The starting design was a 90-residue minibinder directed at a DUF5667 domain-containing protein.

Target sequence: MSSQLKFYNSPKVSERKFYIGERILPDHVFYPLLMIADKIILKVSTGNRKIYVKIRLADDRLYSAEMLLEKNQEGLALSTMTKSQKYLITAAQDFLGSSTKSDLVRKDLLIALEDNMTELEKCQKEFKNIDANPINDLLIESSVLIGQIKD

Starting binder sequence: QFNFDLKNQDDLARNFGGFVLAKIVADYLLENGDEDDFEMFKSKEDIIEWRDFGIKMMREIWSKLSPETRKKVIARIKSPEKKKELLALL

This is the structural model for those sequences.
Amino acid sequence: MSSQLKFYNSPKVSERKFYIGERILPDHVFYPLLMIADKIILKVSTGNRKIYVKIRLADDRLYSAEMLLEKNQEGLALSTMTKSQKYLITAAQDFLGSSTKSDLVRKDLLIALEDNMTELEKCQKEFKNIDANPINDLLIESSVLIGQIKD
Amino acid sequence: QFNFDLKNQDDLARNFGGFVLAKIVADYLLENGDEDDFEMFKSKEDIIEWRDFGIKMMREIWSKLSPETRKKVIARIKSPEKKKELLALL
């Protein structure tokens, strides 16, 4: 059955790899176990803790995307870059919807957003075979959110 | 692409445990998963394939485990029901 879930850019099981002694990247057969652990952590996190968990997950996804580019896995790298920035977009939305806006969290979130956007722009230039332009929509959305957070 | 060149009994046991966990998690997702869980998979059919691959790998690794290592990996399963269920798959 075709997936009704529009966010599934995950590899099929037959395309996943099983290797040992290395960082488990999104191409690994065990990677879904790591994502489930991340989901559980997010579900039990609230308030500012959830924002910081999302910042950490975004950084982790970005690092994994950079390693995937080194492995010439551009499709999976693009998907992973998208997930990285979406974590920060939702963290920004969490901050803006919060009744109590901590100045420390505001500062940390702005730094995370700007740093991740800079690295994504750098990574986009490393694509040789597929179009990384879908990242641009996320960068535009992030820029709007940065303006809102600063207000 | 899968690499089955595991060099020793400890590595075999560790990866056996990983595939057992994959099977357990897959069953949980098929019974209790929501739409966010499918982000990791293209479909429910892909979760089933992942589980079935895990079972296949458990069988292949099991065939390479020494009797001593088999006792160790089974001893880690505390539930008699899950132990019986696992052994029936092997």

No binder here was made or assayed, so all structures and binding effects are predictions.

The binder's N-terminal loop ran alongside target Arg16 to Ile20, making backbone hydrogen bonds with Phe18. Its first helix rested on target Phe18, Val29, Phe30 and Leu33. The following loop and second helix wrapped around target Pro32 and reached the stretch from Tyr8 to Val13. Each variant was compared with the template, the best design up to that point.

Asp46→Tyr was predicted to diminish binding sharply. In the binder's second helix, Asp46 had hydrogen-bonded to the backbone of target Val13. With tyrosine, no reliable binding arrangement emerged, perhaps because the ring needed more room than the site offered.

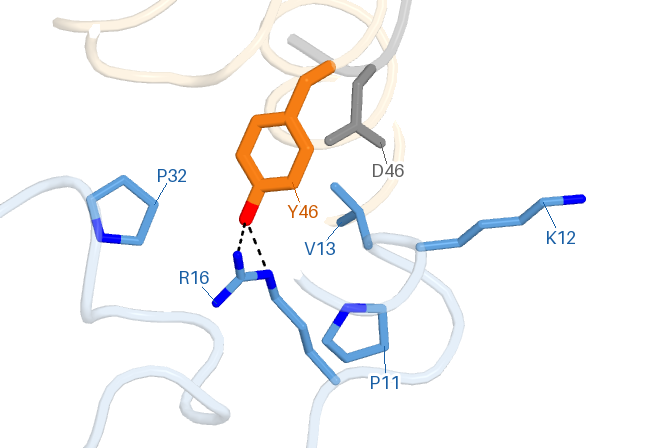
Asp46→Tyr near target Lys12, Val13 and Arg16, with the old side chain gray, the new one orange and target residues blue. Dashes in these pictures mark polar contacts in a single prediction; a bond that most other predictions lack is treated as absent in the text.

Gln1→Met was predicted to be neutral. The binder's terminal glutamine had touched target Lys17 and made a backbone hydrogen bond with Phe18, whereas methionine bonded to the Arg16 backbone. The binder shifted, and its Met40 and Asp46 lost contacts, apparently at little net cost. Gln1 stayed.

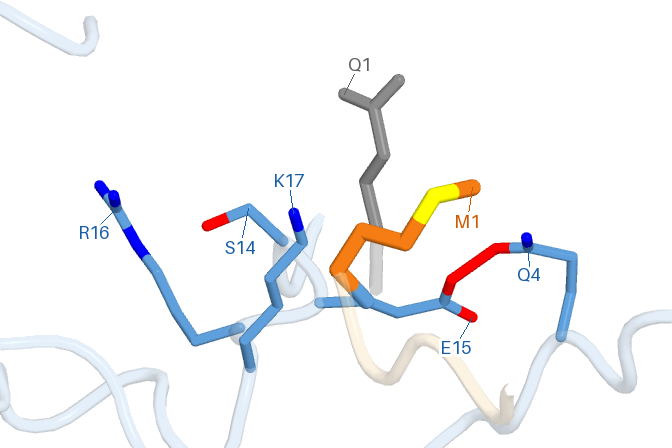
Gln1→Met beside target Glu15, Arg16 and Lys17.

Val25→Trp, in the first helix, was predicted to boost binding. Valine had reached only target Leu33, while tryptophan also covered Ile36 and Ile40. The broad indole probably buried more of this hydrophobic helix face. Although binder Asp46 lost its hydrogen bond, this variant became the template.

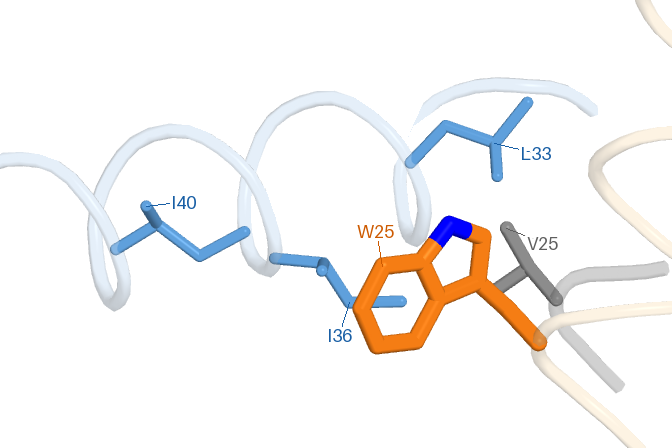
Val25→Trp with target Leu33, Ile36 and Ile40.

Asp46→Leu was predicted to be strongly deleterious. By now the aspartate only grazed target Lys12 and Val13, yet leucine left the complex without a dependable model. Contacts alone did not explain this. Taken with the tyrosine result, it suggested that the position needed a small polar or charged group, possibly to support the binder's own shape.

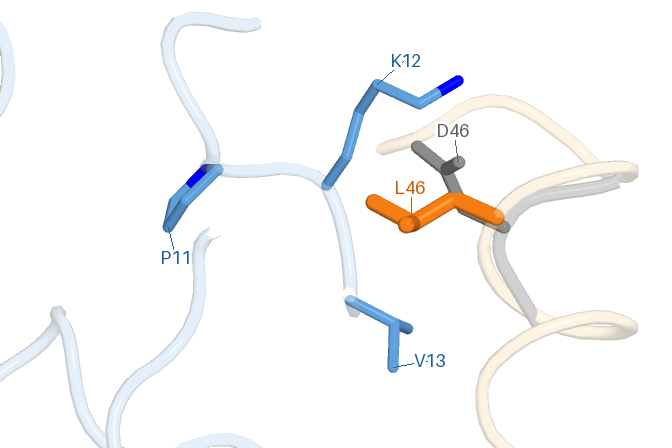
Asp46→Leu laid onto the template's pose, near target Pro11, Lys12 and Val13.

With Leu21→Val, binding was predicted to diminish. Both side chains met target Leu33 from the first helix, and the variant even added contacts from binder Ala22 and Lys42. Valine is shorter and less suited to helices, so it may have fitted less snugly. Leucine was retained.

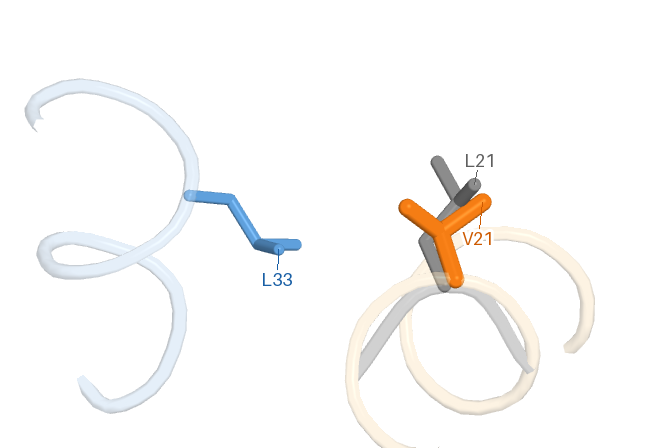
Leu21→Val against target Leu33.

Trp50→Val was predicted to diminish binding greatly. From the second helix, tryptophan had lain against target Val13, Pro32 and Leu33 and hydrogen-bonded to the Val29 backbone. Valine could supply neither that surface nor that bond, and the binder had no convincing placement.

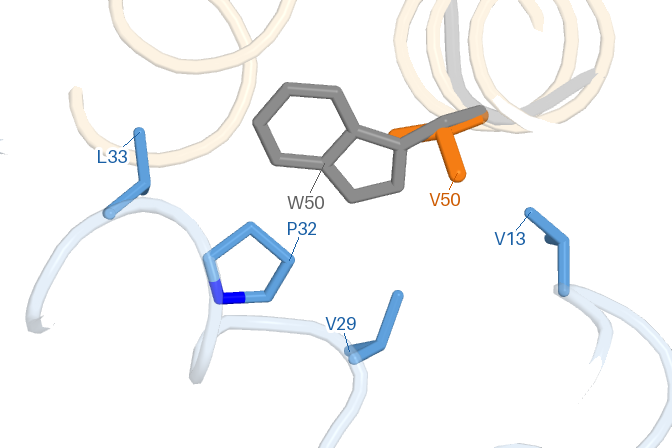
Trp50→Val laid onto the template's pose, among target Val13, Val29, Pro32 and Leu33.

Trp50→Phe was also predicted to be highly deleterious. Phenylalanine kept an aromatic ring but gave no trustworthy complex. The site seemed to need tryptophan's full size, its ring NH for bonding to target Val29, or both. Trp50 remained.

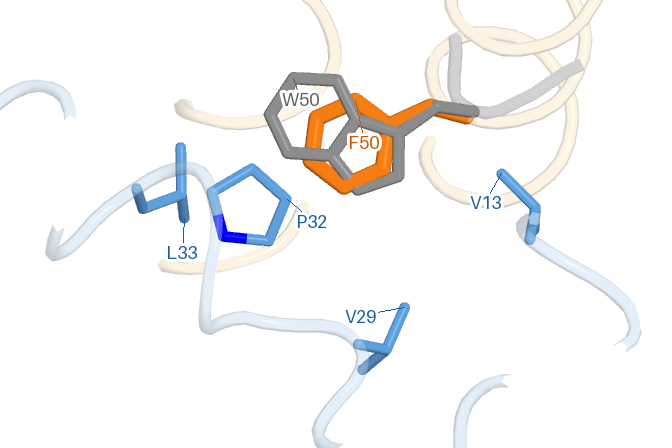
Trp50→Phe among target Val13, Val29, Pro32 and Leu33.

Asp36→Phe, in the loop after the first helix, was predicted to be beneficial. Neither residue made steady contact with the target, and the only addition was elsewhere, between binder Phe4 and target Ile20. The contacts offered no clear explanation, though removing a charge from this acidic loop may have altered its conformation. The replacement joined Trp25 in the template.

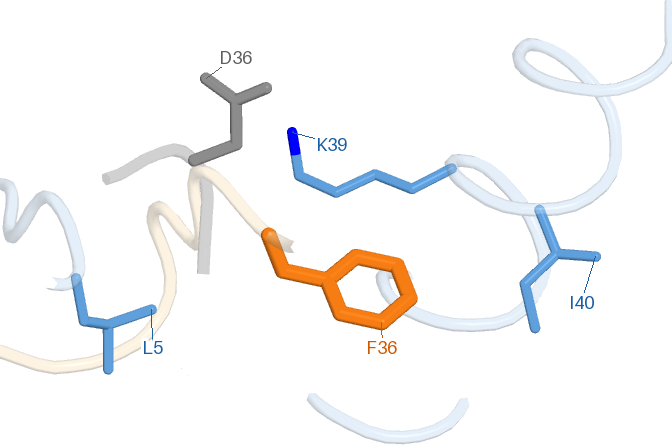
Asp36→Phe with target Leu5, Lys39 and Ile40, the old binder laid onto the new pose.

For Phe19→Ile, the prediction was greatly diminished binding. Phenylalanine in the first helix had spanned target Phe18, Val29 and Phe30, but isoleucine reached only Phe30, and binder Phe4 lost touch with Ile20. A compact branched side chain apparently could not fill this aromatic-lined patch, and Phe19 was kept.

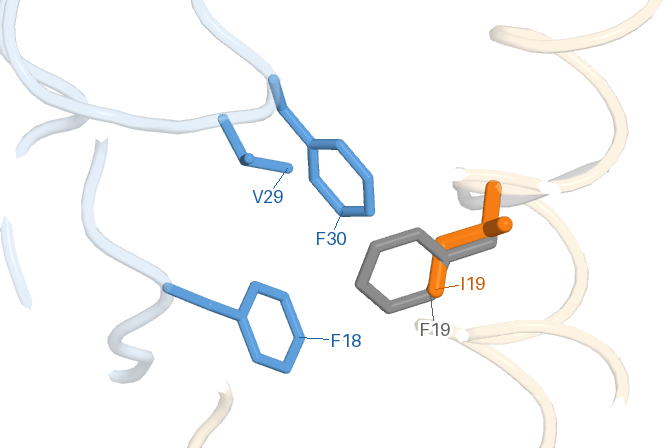
Phe19→Ile with target Phe18, Val29 and Phe30.

Leu21→Trp was predicted to be severely deleterious. Tryptophan still contacted only target Leu33, so its bulk brought no new partner. Elsewhere, binder Phe2 gained target Val29 while Phe4 lost Ile20. Since both a smaller and a larger residue fared worse, leucine probably matched the available space, and it stayed.

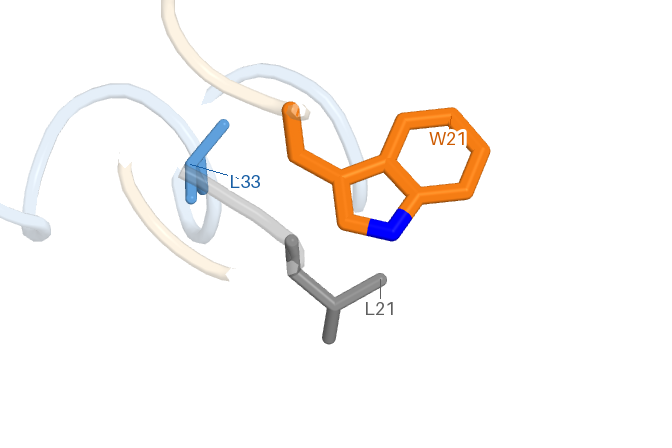
Leu21→Trp against target Leu33.

Asn15→Ile was predicted to boost binding. Both residues sat against target Phe18 from the first helix, but a hydrocarbon side chain was plausibly a better partner for that ring than a polar amide. Binder Phe2 gained target Val29 and Leu6 gained Ile20, while Phe4, Phe19 and Glu49 lost contacts with target Ile20, Phe18 and Val13, respectively. Ile15 was carried into the template.

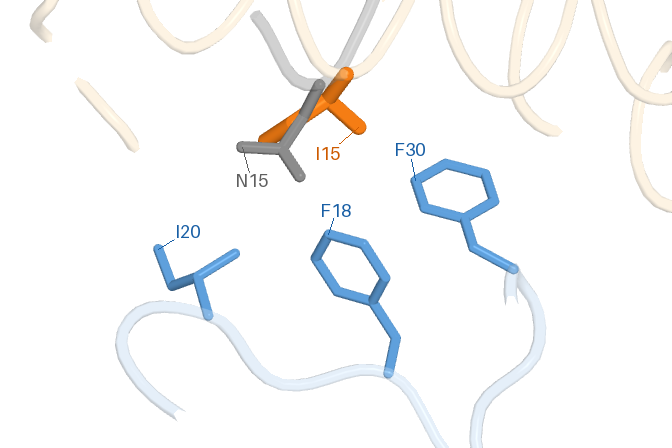
Asn15→Ile near target Phe18, Ile20 and Phe30.

The replacement Gly18→Ala was predicted to be deleterious. This first-helix glycine had only brushed target Phe30 and Leu33, and alanine pressed against Phe30. However, binder Leu6 lost target Ile20, Trp25 lost Leu33, and Asp37 lost its salt bridge to Lys39. Even a methyl group may have held the helix away from the surface, and glycine was retained.

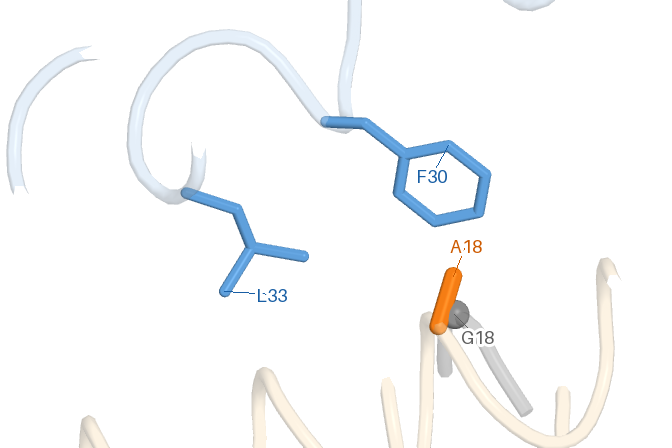
Gly18→Ala facing target Phe30 and Leu33.

Phe41→Gly was predicted to diminish binding drastically. The phenylalanine had rested on target Pro32 from the loop between the first two helices, and without it no credible complex was found. Glycine removed a favorable pairing of an aromatic ring with proline and probably loosened the loop too. The template kept Phe41.

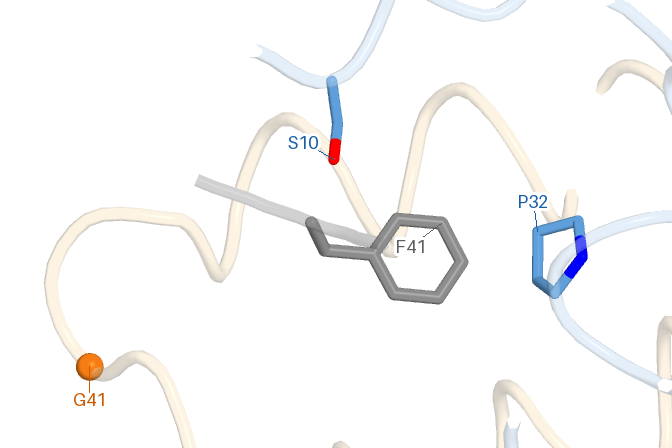
Phe41→Gly laid onto the template's pose, near target Ser10 and Pro32.

A neutral effect was predicted for Phe4→Val in the N-terminal loop. Valine preserved the contact with target Phe18, suggesting that a ring was not essential here. Binder Ile15 gained target Ile20, while the salt bridge from Asp37 to target Lys39 disappeared. The template was left unchanged.

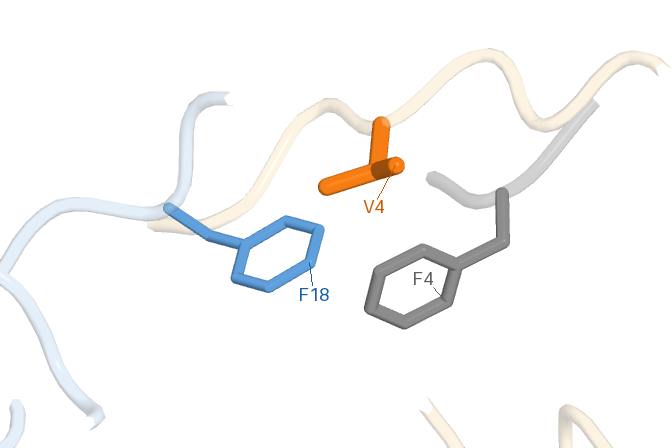
Phe4→Val beside target Phe18, the old binder laid onto the new pose.

Lys42→His was predicted to leave binding about the same. Both loop residues touched and hydrogen-bonded to target Asn9, so either polar side chain seemed adequate. Binder Leu6 lost target Ile20 and Glu39 lost Tyr8, with little apparent consequence. Lysine stayed.

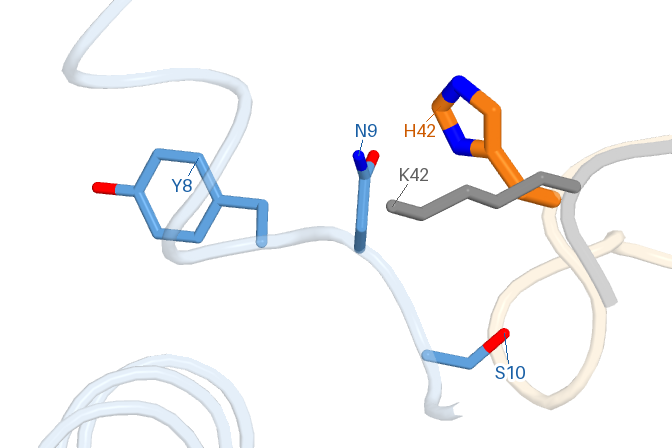
Lys42→His near target Tyr8, Asn9 and Ser10.

The best design overall combined Val25→Trp, Asp36→Phe and Asn15→Ile. It was predicted to bind far better than the starting design, with a confidently modelled interface.

Final binder sequence: QFNFDLKNQDDLARIFGGFVLAKIWADYLLENGDEFDFEMFKSKEDIIEWRDFGIKMMREIWSKLSPETRKKVIARIKSPEKKKELLALL

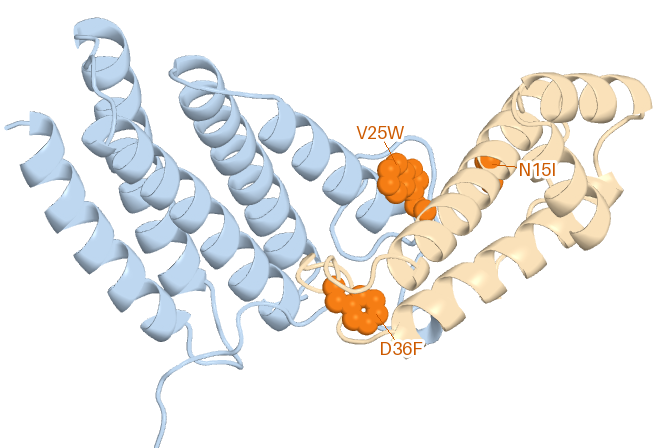
The final complex, with the target pale blue, the binder pale orange and the side chains that differ from the start as orange spheres.

For this target, the predictions favored a closely fitted hydrophobic cover over Phe18, Val29, Phe30, Pro32 and the helix face bearing Leu33, Ile36 and Ile40. On the binder, that meant Trp50 for both packing and a backbone hydrogen bond, Phe41 on the proline, and Phe19 against target Val29 and Phe30. A large aromatic was favored at binder position 25 and a nonpolar side chain at 15, with medium-sized leucine at 21 and glycine at 18. Away from the direct contacts, Asp46 and Phe36 were preferred for less certain reasons, while positions 1, 4 and 42 tolerated the alternatives tried. The predictions argued against shrinking the aromatics at 19, 41 and 50, adding bulk at 18, resizing Leu21, or placing a larger, more hydrophobic residue at 46.